Side-chain swaps in a minibinder against an AP2/ERF domain-containing protein

A tyrosine on one strand of the target, an AP2/ERF domain-containing protein, marked the binding site by offering both its ring and its backbone to a partner. The second helix of a 92-residue minibinder lay against it, while the first spanned nearby aliphatic residues and a target helix.

Target sequence: MSSSSEYRIWELMLHRCENPKDKRYKDYGGRGITVCHQWHDFNSFYADMGARPDGLTLDRIDNDKGYSPENCRWATASEQQLNRRKLKGSKSRFVGVTQRPSGRWSARITVNYKDIYLGDYDTEEAASEAYQKAKKRVLEEFELMRKQRGL

Starting binder: DKEQELIIASTIAKALMDRPMSPDELSILEKQLNDNTKYLRMERRGDDLYIRFVGTDRYLIYSPATERAYYEENGVRREVTEEEFFRILMAQ

Modelled complex:
Amino acid sequence: MSSSSEYRIWELMLHRCENPKDKRYKDYGGRGITVCHQWHDFNSFYADMGARPDGLTLDRIDNDKGYSPENCRWATASEQQLNRRKLKGSKSRFVGVTQRPSGRWSARITVNYKDIYLGDYDTEEAASEAYQKAKKRVLEEFELMRKQRGL
Amino acid sequence: DKEQELIIASTIAKALMDRPMSPDELSILEKQLNDNTKYLRMERRGDDLYIRFVGTDRYLIYSPATERAYYEENGVRREVTEEEFFRILMAQ
């Protein structure tokens, strides 16, 4: 069964950035807002963003940059409105990173709709590095399995 | 599905091998592996981490203190590289 909301959001992202007939194109693709190369594959998008929490939307951290794992998050409408006042310590700008009550940073990656704990780290950047390393490895494993099966 | 369960297990095992983990972190990772696959079971024996292939006498073993890994089948143990560890893990 497809991940209909994540897939639909992904399709809409591509349309507003790359289809000149989309009515939002002038505010996105027409402004030079692009989608990173890897995200033209849904599985890559999903590996980076993970499952959409109910009610959250795809949000660019910097509205002048394009869609990429470093520049995107799942956010509420309220968080989108407050993104310039971003709270340190409660939510990271990095995918897969959250802050624990202790102040340490937790890394997680979503595989097959399951959040997989990767460890706790002293800095936000270290947690993000752990996430990125796991993501690279997960994508490489999926690719290897696909090639070994001829898919 | 089995492939995705194995990728999850591989991801957890790699995290365990990347750096020393606290007892609390180890508890989370062990439970997470055991909850997310029916093909493998992790347990701690002394200071070492054992991953058993369910229904068999085959084990992958990691010793955090020495940073060494082993494969054991039918009571016969040999040291393996990290690459071989993950090749064996994924070759179900």
């Amino acid at each position: 069964m497809s991940s209909s909301s994540e897939y639909r959001i992904w399709e809409l992202m591509l349309h507003r950035c790359e289809n000149p007939k989309d009515k939002r194109y002038k505010d996105y693709g027409g402004r030079g807002i692009t989608v990173c190369h890897q995200w033209h594959d849904f599985n890559s998008f999903y590996a980076d963003m993970g499952a959409r929490p109910d009610g959250l939307t795809l949000d660019r951290i910097d509205n002048d940059k394009g869609y990429s794992p470093e520049n995107c998050r799942w956010a509420t409408a309220s968080e989108q409105q407050l993104n310039r006042r971003k709270l340190k310590g409660s939510k990271s700008r990095f995918v897969g990173v959250t802050q624990r009550p202790s102040g340490r940073w937790s890394a997680r990656i979503t595989v097959n709709y399951k959040d997989i704990y990767l460890g706790d780290y002293d800095t936000e950047e270290a947690a993000s590095e752990a996430y990125q390393k796991a993501k690279k490895r997960v994508l490489e494993e999926f690719e290897l399995m696909r090639k070994q099966r001829g898919l | 599905d089995k492939e995705q369960e194995l990728i999850i297990a591989s991801t957890i095992a790699k995290a365990l091998m990347d750096r020393p983990m606290s007892p609390d972190e180890l508890s989370i990772l062990e439970k997470q592996l055991n909850d997310n696959t029916k093909y493998l079971r992790m347990e701690r024996r002394g200071d070492d981490l054992y991953i058993r292939f369910v229904g068999t006498d085959r084990y992958l073993i990691y010793s955090p203190a020495t940073e060494r890994a082993y494969y054991e089948e039918n009571g016969v143990r040999r040291e393996v590289t990290e690459e071989e560890f993950f090749r064996i893990l994924m070759a179900q």

All structures and effects described here were computed, not measured. Residues numbered above 100 belong to the target. Every swap was made in the binder, and each variant was compared with the working design, the best obtained up to that point.

(1) Thr11→Val and Met21→Arg replaced a first-helix residue that grazed the target around Ile116 and Val138, and a loop residue that grazed Leu118. Predicted binding came out stronger than for the starting binder. Val11 rested against Arg137, and Arg21 hydrogen-bonded to Tyr121 and the Leu118 backbone. These bonds plausibly anchored the loop, although neither swap was tested alone. This variant became the working design.

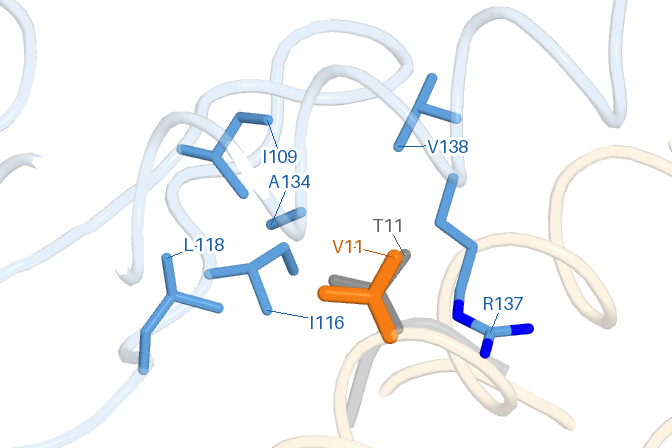
Thr11→Val near Ile116, Leu118, Arg137 and Val138, with the old side chain gray, the new one orange and target residues blue. In every panel, a dashed line is a polar contact in that particular model; the text goes by what most predictions agree on, which may be fewer bonds.

(2) Ile8→Glu and Val11→Ala altered side chains that lay against Val111 and Ile116, and against Arg137, respectively. The prediction was that they greatly weakened binding, and neither was kept. No reliable pose emerged, so a charge penalty at the hydrophobic patch could only be conjectured.

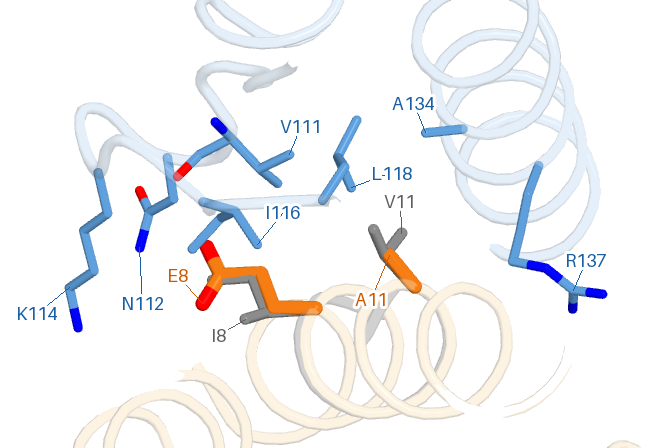
Val11→Ala and Ile8→Glu, laid onto the earlier pose, with Val111, Ile116 and Arg137.

(3) Glu3→Arg changed a residue that touched Met145 and paired with Arg149, and Leu29→Gln one that touched Tyr117. The swaps left modelled binding essentially unchanged and were not kept. Arg3 formed a salt bridge with Glu141, and Gln29 hydrogen-bonded to the Leu118 backbone, perhaps compensating for the contacts given up.

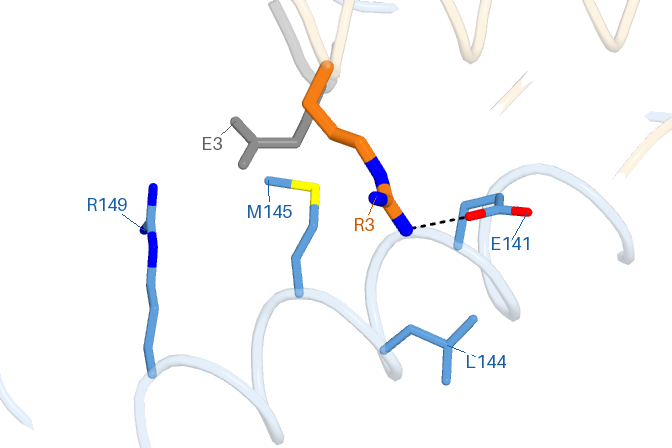
Glu3→Arg with Glu141, Met145 and Arg149.

(4) Lys14→Asp and Met90→His replaced a lysine lying against the like-charged Arg137 and a third-helix methionine touching Glu141. They yielded a binder expected to grip less firmly, which was set aside. Asp14 gained a salt bridge to Arg137 and His90 a hydrogen bond to Glu141, so the local contacts did not explain the decline. Loss of the bond from binder Arg19 to the Asp120 backbone may have contributed.

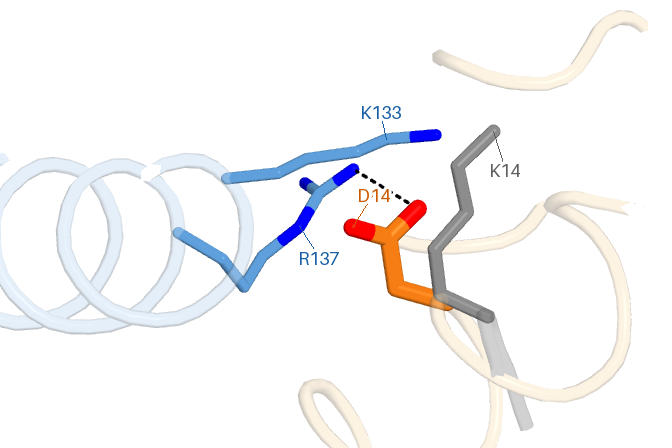
Lys14→Asp with Lys133 and Arg137.

(5) Ile8→Arg was tried at the Val111/Ile116 patch with Gln32→Ser, where the second-helix glutamine had contacted Ile116 and Tyr117 and hydrogen-bonded to the tyrosine's backbone. Binding dropped sharply, per the model, and the variant was discarded. The pose shifted, Arg8 retained only Ile116, and Ser32 made no lasting contact, probably being too short to reach the strand.

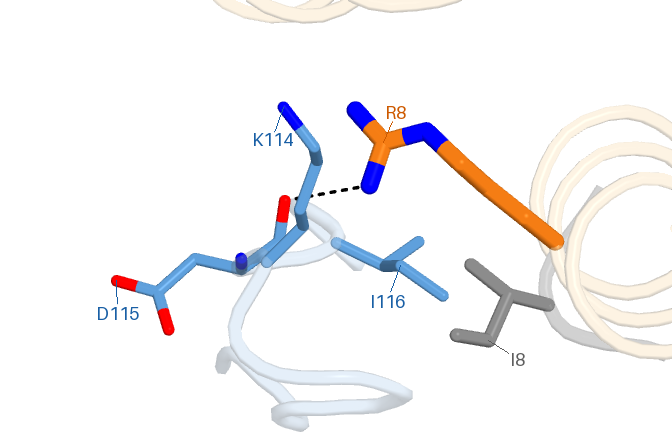
Ile8→Arg with Lys114, Asp115 and Ile116, the old binder laid onto the new pose.

(6) Val11→Leu and Lys14→Gln both changed residues resting on Arg137. Computed binding came out about equal to that of the working design, which was retained. Leu11 additionally reached Ala134 and Val138, and Gln14 hydrogen-bonded to Arg137. However, binder Ile12 left Ile116 and Arg19 lost its bond to Asp120, possibly offsetting those gains.

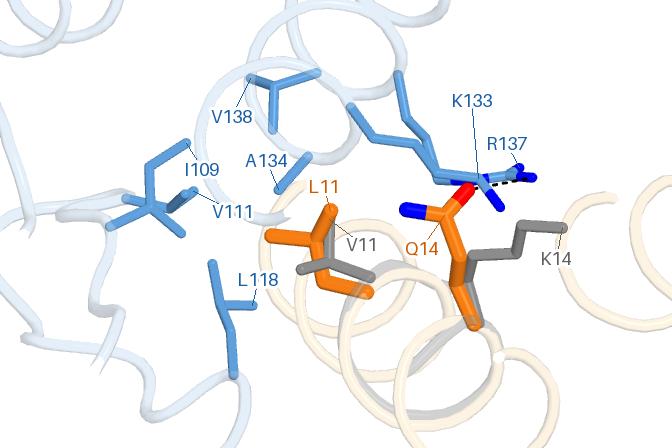
Val11→Leu and Lys14→Gln with Lys133, Ala134, Arg137 and Val138.

(7) Arg19→Phe changed a loop residue that sat near Arg104, touched Tyr121 and bonded to the Asp120 backbone; Met90→Ala changed a neighbor of Glu141. The pair was predicted to weaken binding and was not kept. Phe19 lay against Tyr121, Ala130 and Lys133 without the backbone bond, while Ala90 scarcely reached the target. Either loss might have outweighed the added packing.

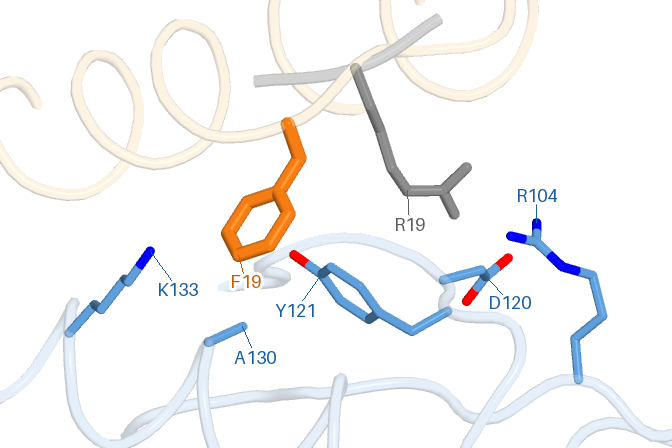
Arg19→Phe with Asp120, Tyr121, Ala130 and Lys133.

(8) Glu25→Gln and Gln32→Ser replaced second-helix residues bonded to the backbones of Asp120 and Tyr117, respectively. They greatly weakened modelled binding and were discarded. Both new residues only brushed the target. Relieving the like-charge contact between Glu25 and Asp120 apparently counted for less than the lost backbone bonds.

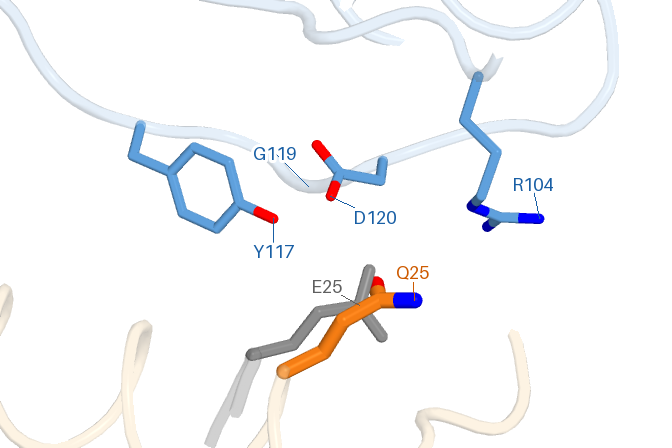
Glu25→Gln with Arg104, Tyr117, Gly119 and Asp120.

(9) Ile8→Arg and Ala15→Tyr altered first-helix contacts with the Val111/Ile116 patch and Leu118, respectively. The resulting binder was expected to grip far less firmly and was set aside. It could not be placed reliably on the target, leaving charge at position 8 and bulk at position 15 as untested explanations.

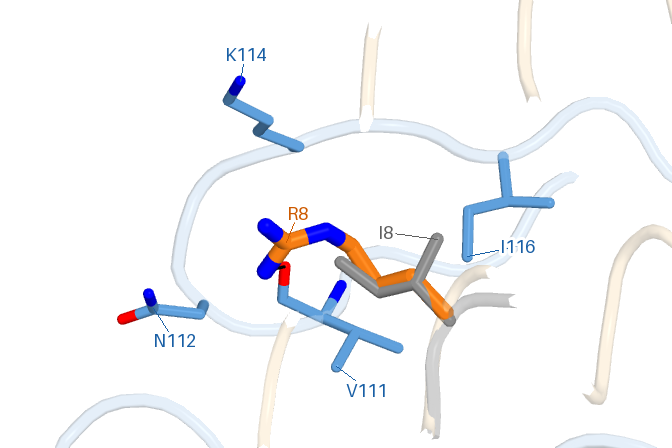
Ile8→Arg with Val111, Asn112, Lys114 and Ile116.

(10) Ala15→Gly and Arg19→Ser were tried at positions contacting Leu118 and the Asp120/Tyr121 segment, respectively. Predicted binding fell, and the working design stood. Gly15 hardly met Leu118, and Ser19 held no stable contact. The smaller residues probably left this strand less well covered, and glycine may also have loosened the helix.

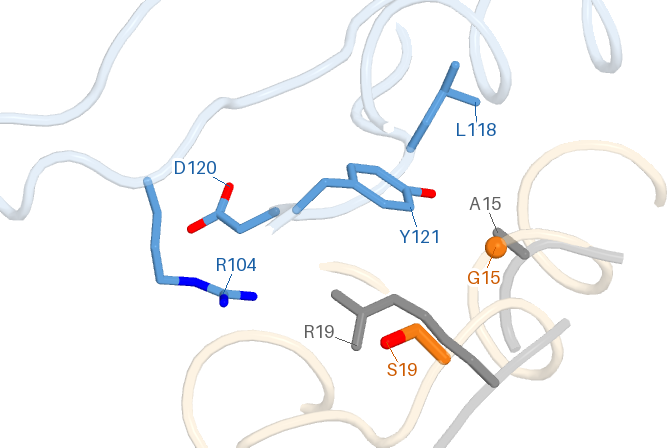
Arg19→Ser and Ala15→Gly with Leu118, Asp120 and Tyr121.

(11) Ala15→Leu changed the Leu118 contact, and Phe86→Leu a third-helix ring lying on Arg137. Computed binding came out weaker than for the working design, and neither swap was kept. Leu15 still met Leu118, but Leu86 only skimmed Arg137, on which binder Lys14 also ceased to rest. Reduced packing around that arginine was one plausible cause.

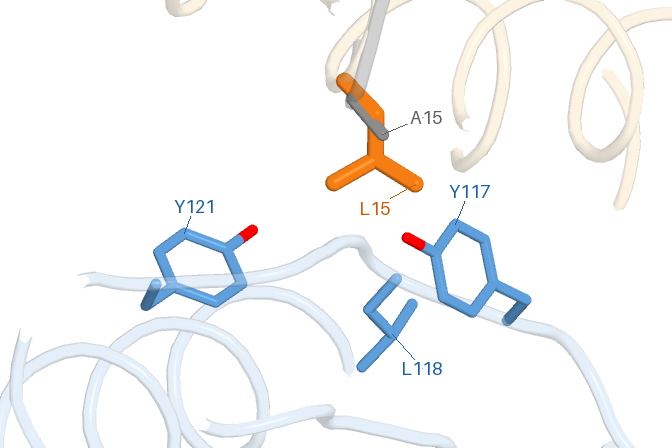
Ala15→Leu with Tyr117, Leu118 and Tyr121, the old binder laid onto the new pose.

(12) Arg19→Asn and Arg21→Pro replaced loop residues that contacted Tyr121 and bonded to the backbones of Asp120 and Leu118, respectively. The prediction was much weaker binding, and the variant was discarded. Asn19 preserved the Asp120 and Tyr121 contacts, whereas Pro21 had no persistent partner. This suggested position 21 as the larger cause, since proline cannot donate hydrogen bonds and constrains the backbone.

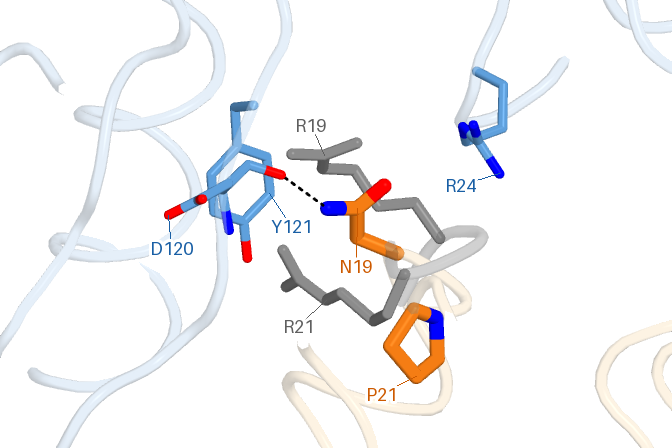
Arg19→Asn and Arg21→Pro with target Arg24, Asp120 and Tyr121, the old binder laid onto the new pose.

(13) Ile7→Val changed a residue set against Val138, Glu141 and Phe142, and Arg19→Gln the loop contact with Asp120 and Tyr121. The swaps left predicted binding about the same and were not kept. Val7 lost Phe142, while Gln19 maintained both loop contacts without placing a charge near Arg104. Arginine itself therefore seemed dispensable at position 19.

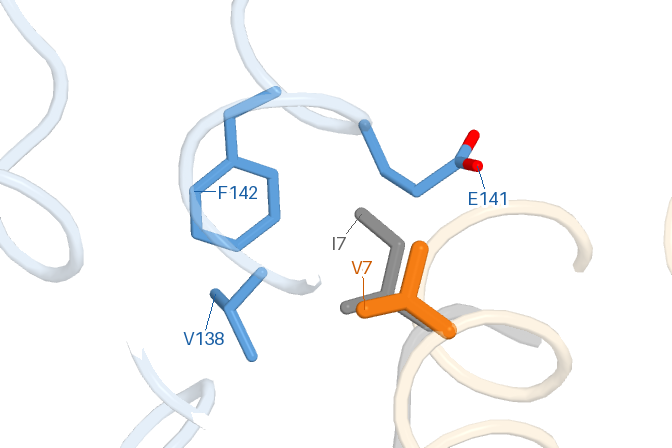
Ile7→Val with Val138, Glu141 and Phe142.

(14) Asp18→Ile changed a residue at the end of the first helix that only brushed Lys133, and Arg19→Lys the contact with Asp120 and Tyr121. They yielded a binder predicted to grip more firmly, which became the working design. Ile18 settled against Ala130 and Lys133, while Lys19 reproduced the arginine's contacts. Added nonpolar packing at position 18 was a likely contributor, although the swaps were not separated.

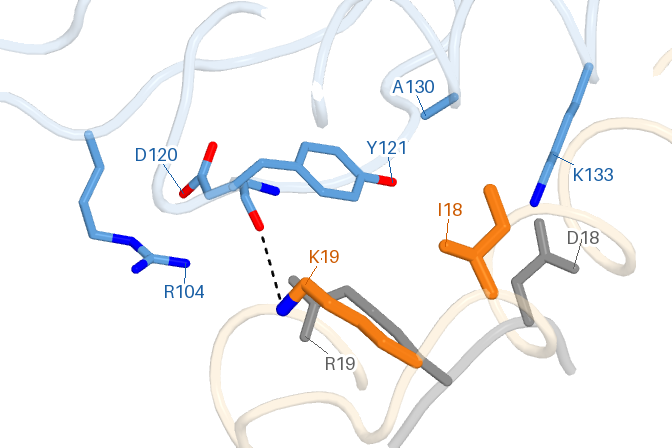
Arg19→Lys and Asp18→Ile with Asp120, Tyr121, Ala130 and Lys133.

(15) Ile8→Phe and Ile18→Tyr were tried at the Val111/Ile116 and Ala130/Lys133 patches. Binding dropped steeply, per the model, and both isoleucines were retained. Tyr18 added contact with Tyr121 and a hydrogen bond to Glu129, but Phe8 exchanged Val111 for Lys114. Position 8 may thus have needed aliphatic shape as well as hydrophobicity.

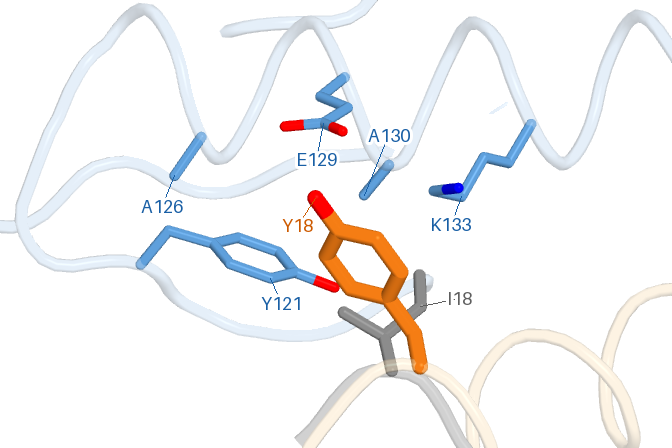
Ile18→Tyr with Tyr121, Glu129, Ala130 and Lys133.

(16) Ile8→Asp and Ile18→Phe altered the contacts with those same patches. Predicted binding came out far weaker than for the working design, and neither swap was kept. Asp8 formed a salt bridge with Lys114 but lost Val111, and Phe18 gained Tyr121 and Glu129 but lost Ala130. The new contacts apparently did not replace the isoleucine packing.

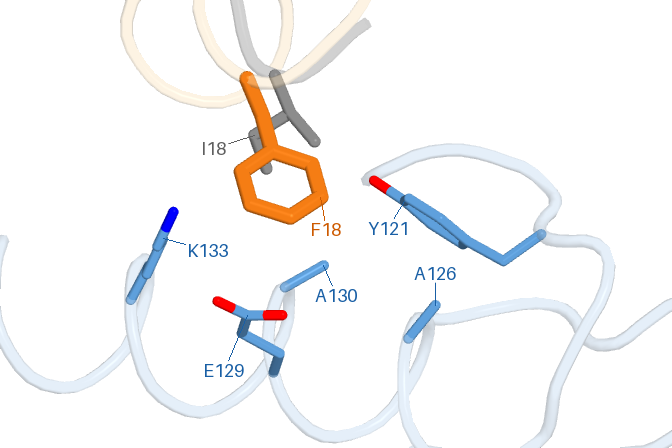
Ile18→Phe with Tyr121, Glu129, Ala130 and Lys133.

The best design overall was variant 14, which carried Thr11→Val, Asp18→Ile, Arg19→Lys and Met21→Arg. Its interface was modelled with confidence, and its predicted binding was far stronger than that of the starting binder.

Final binder: DKEQELIIASVIAKALMIKPRSPDELSILEKQLNDNTKYLRMERRGDDLYIRFVGTDRYLIYSPATERAYYEENGVRREVTEEEFFRILMAQ

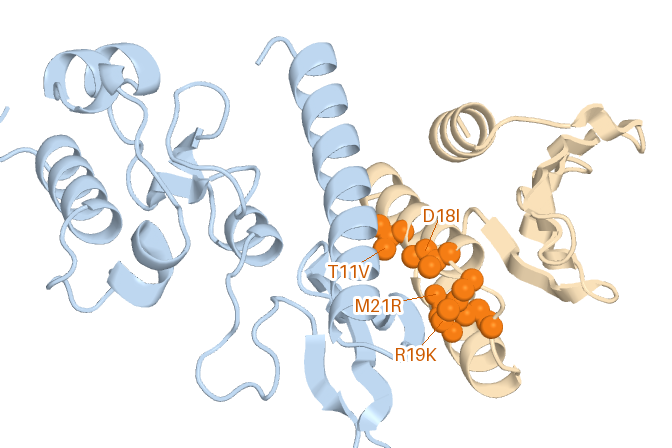
The final complex, with the target pale blue, the binder pale orange and side chains differing from the start as orange spheres.

Taken together, the predictions favored aliphatic packing combined with hydrogen bonds to the backbone of the Tyr117 strand. In the binder's first helix, this meant Ile8 against Val111 and Ile116, a small Ala15 against Leu118, Ile18 against Ala130 and Lys133, and valine or leucine at position 11. The backbone bonds came from long polar residues: Arg21 to Leu118, Gln32 to Tyr117, and Glu25 and position 19 (lysine, arginine or glutamine) to Asp120. Phe86 and Met90 supplied bulky cover for Arg137 and Glu141, while positions 3, 7 and 29 appeared more tolerant.

The predictions disfavored charged or aromatic residues at position 8, serine at 32, proline at 21 and replacement of Ala15, although paired swaps left each individual assignment an inference. They also argued against giving up existing packing or backbone bonds for the sake of a new salt bridge.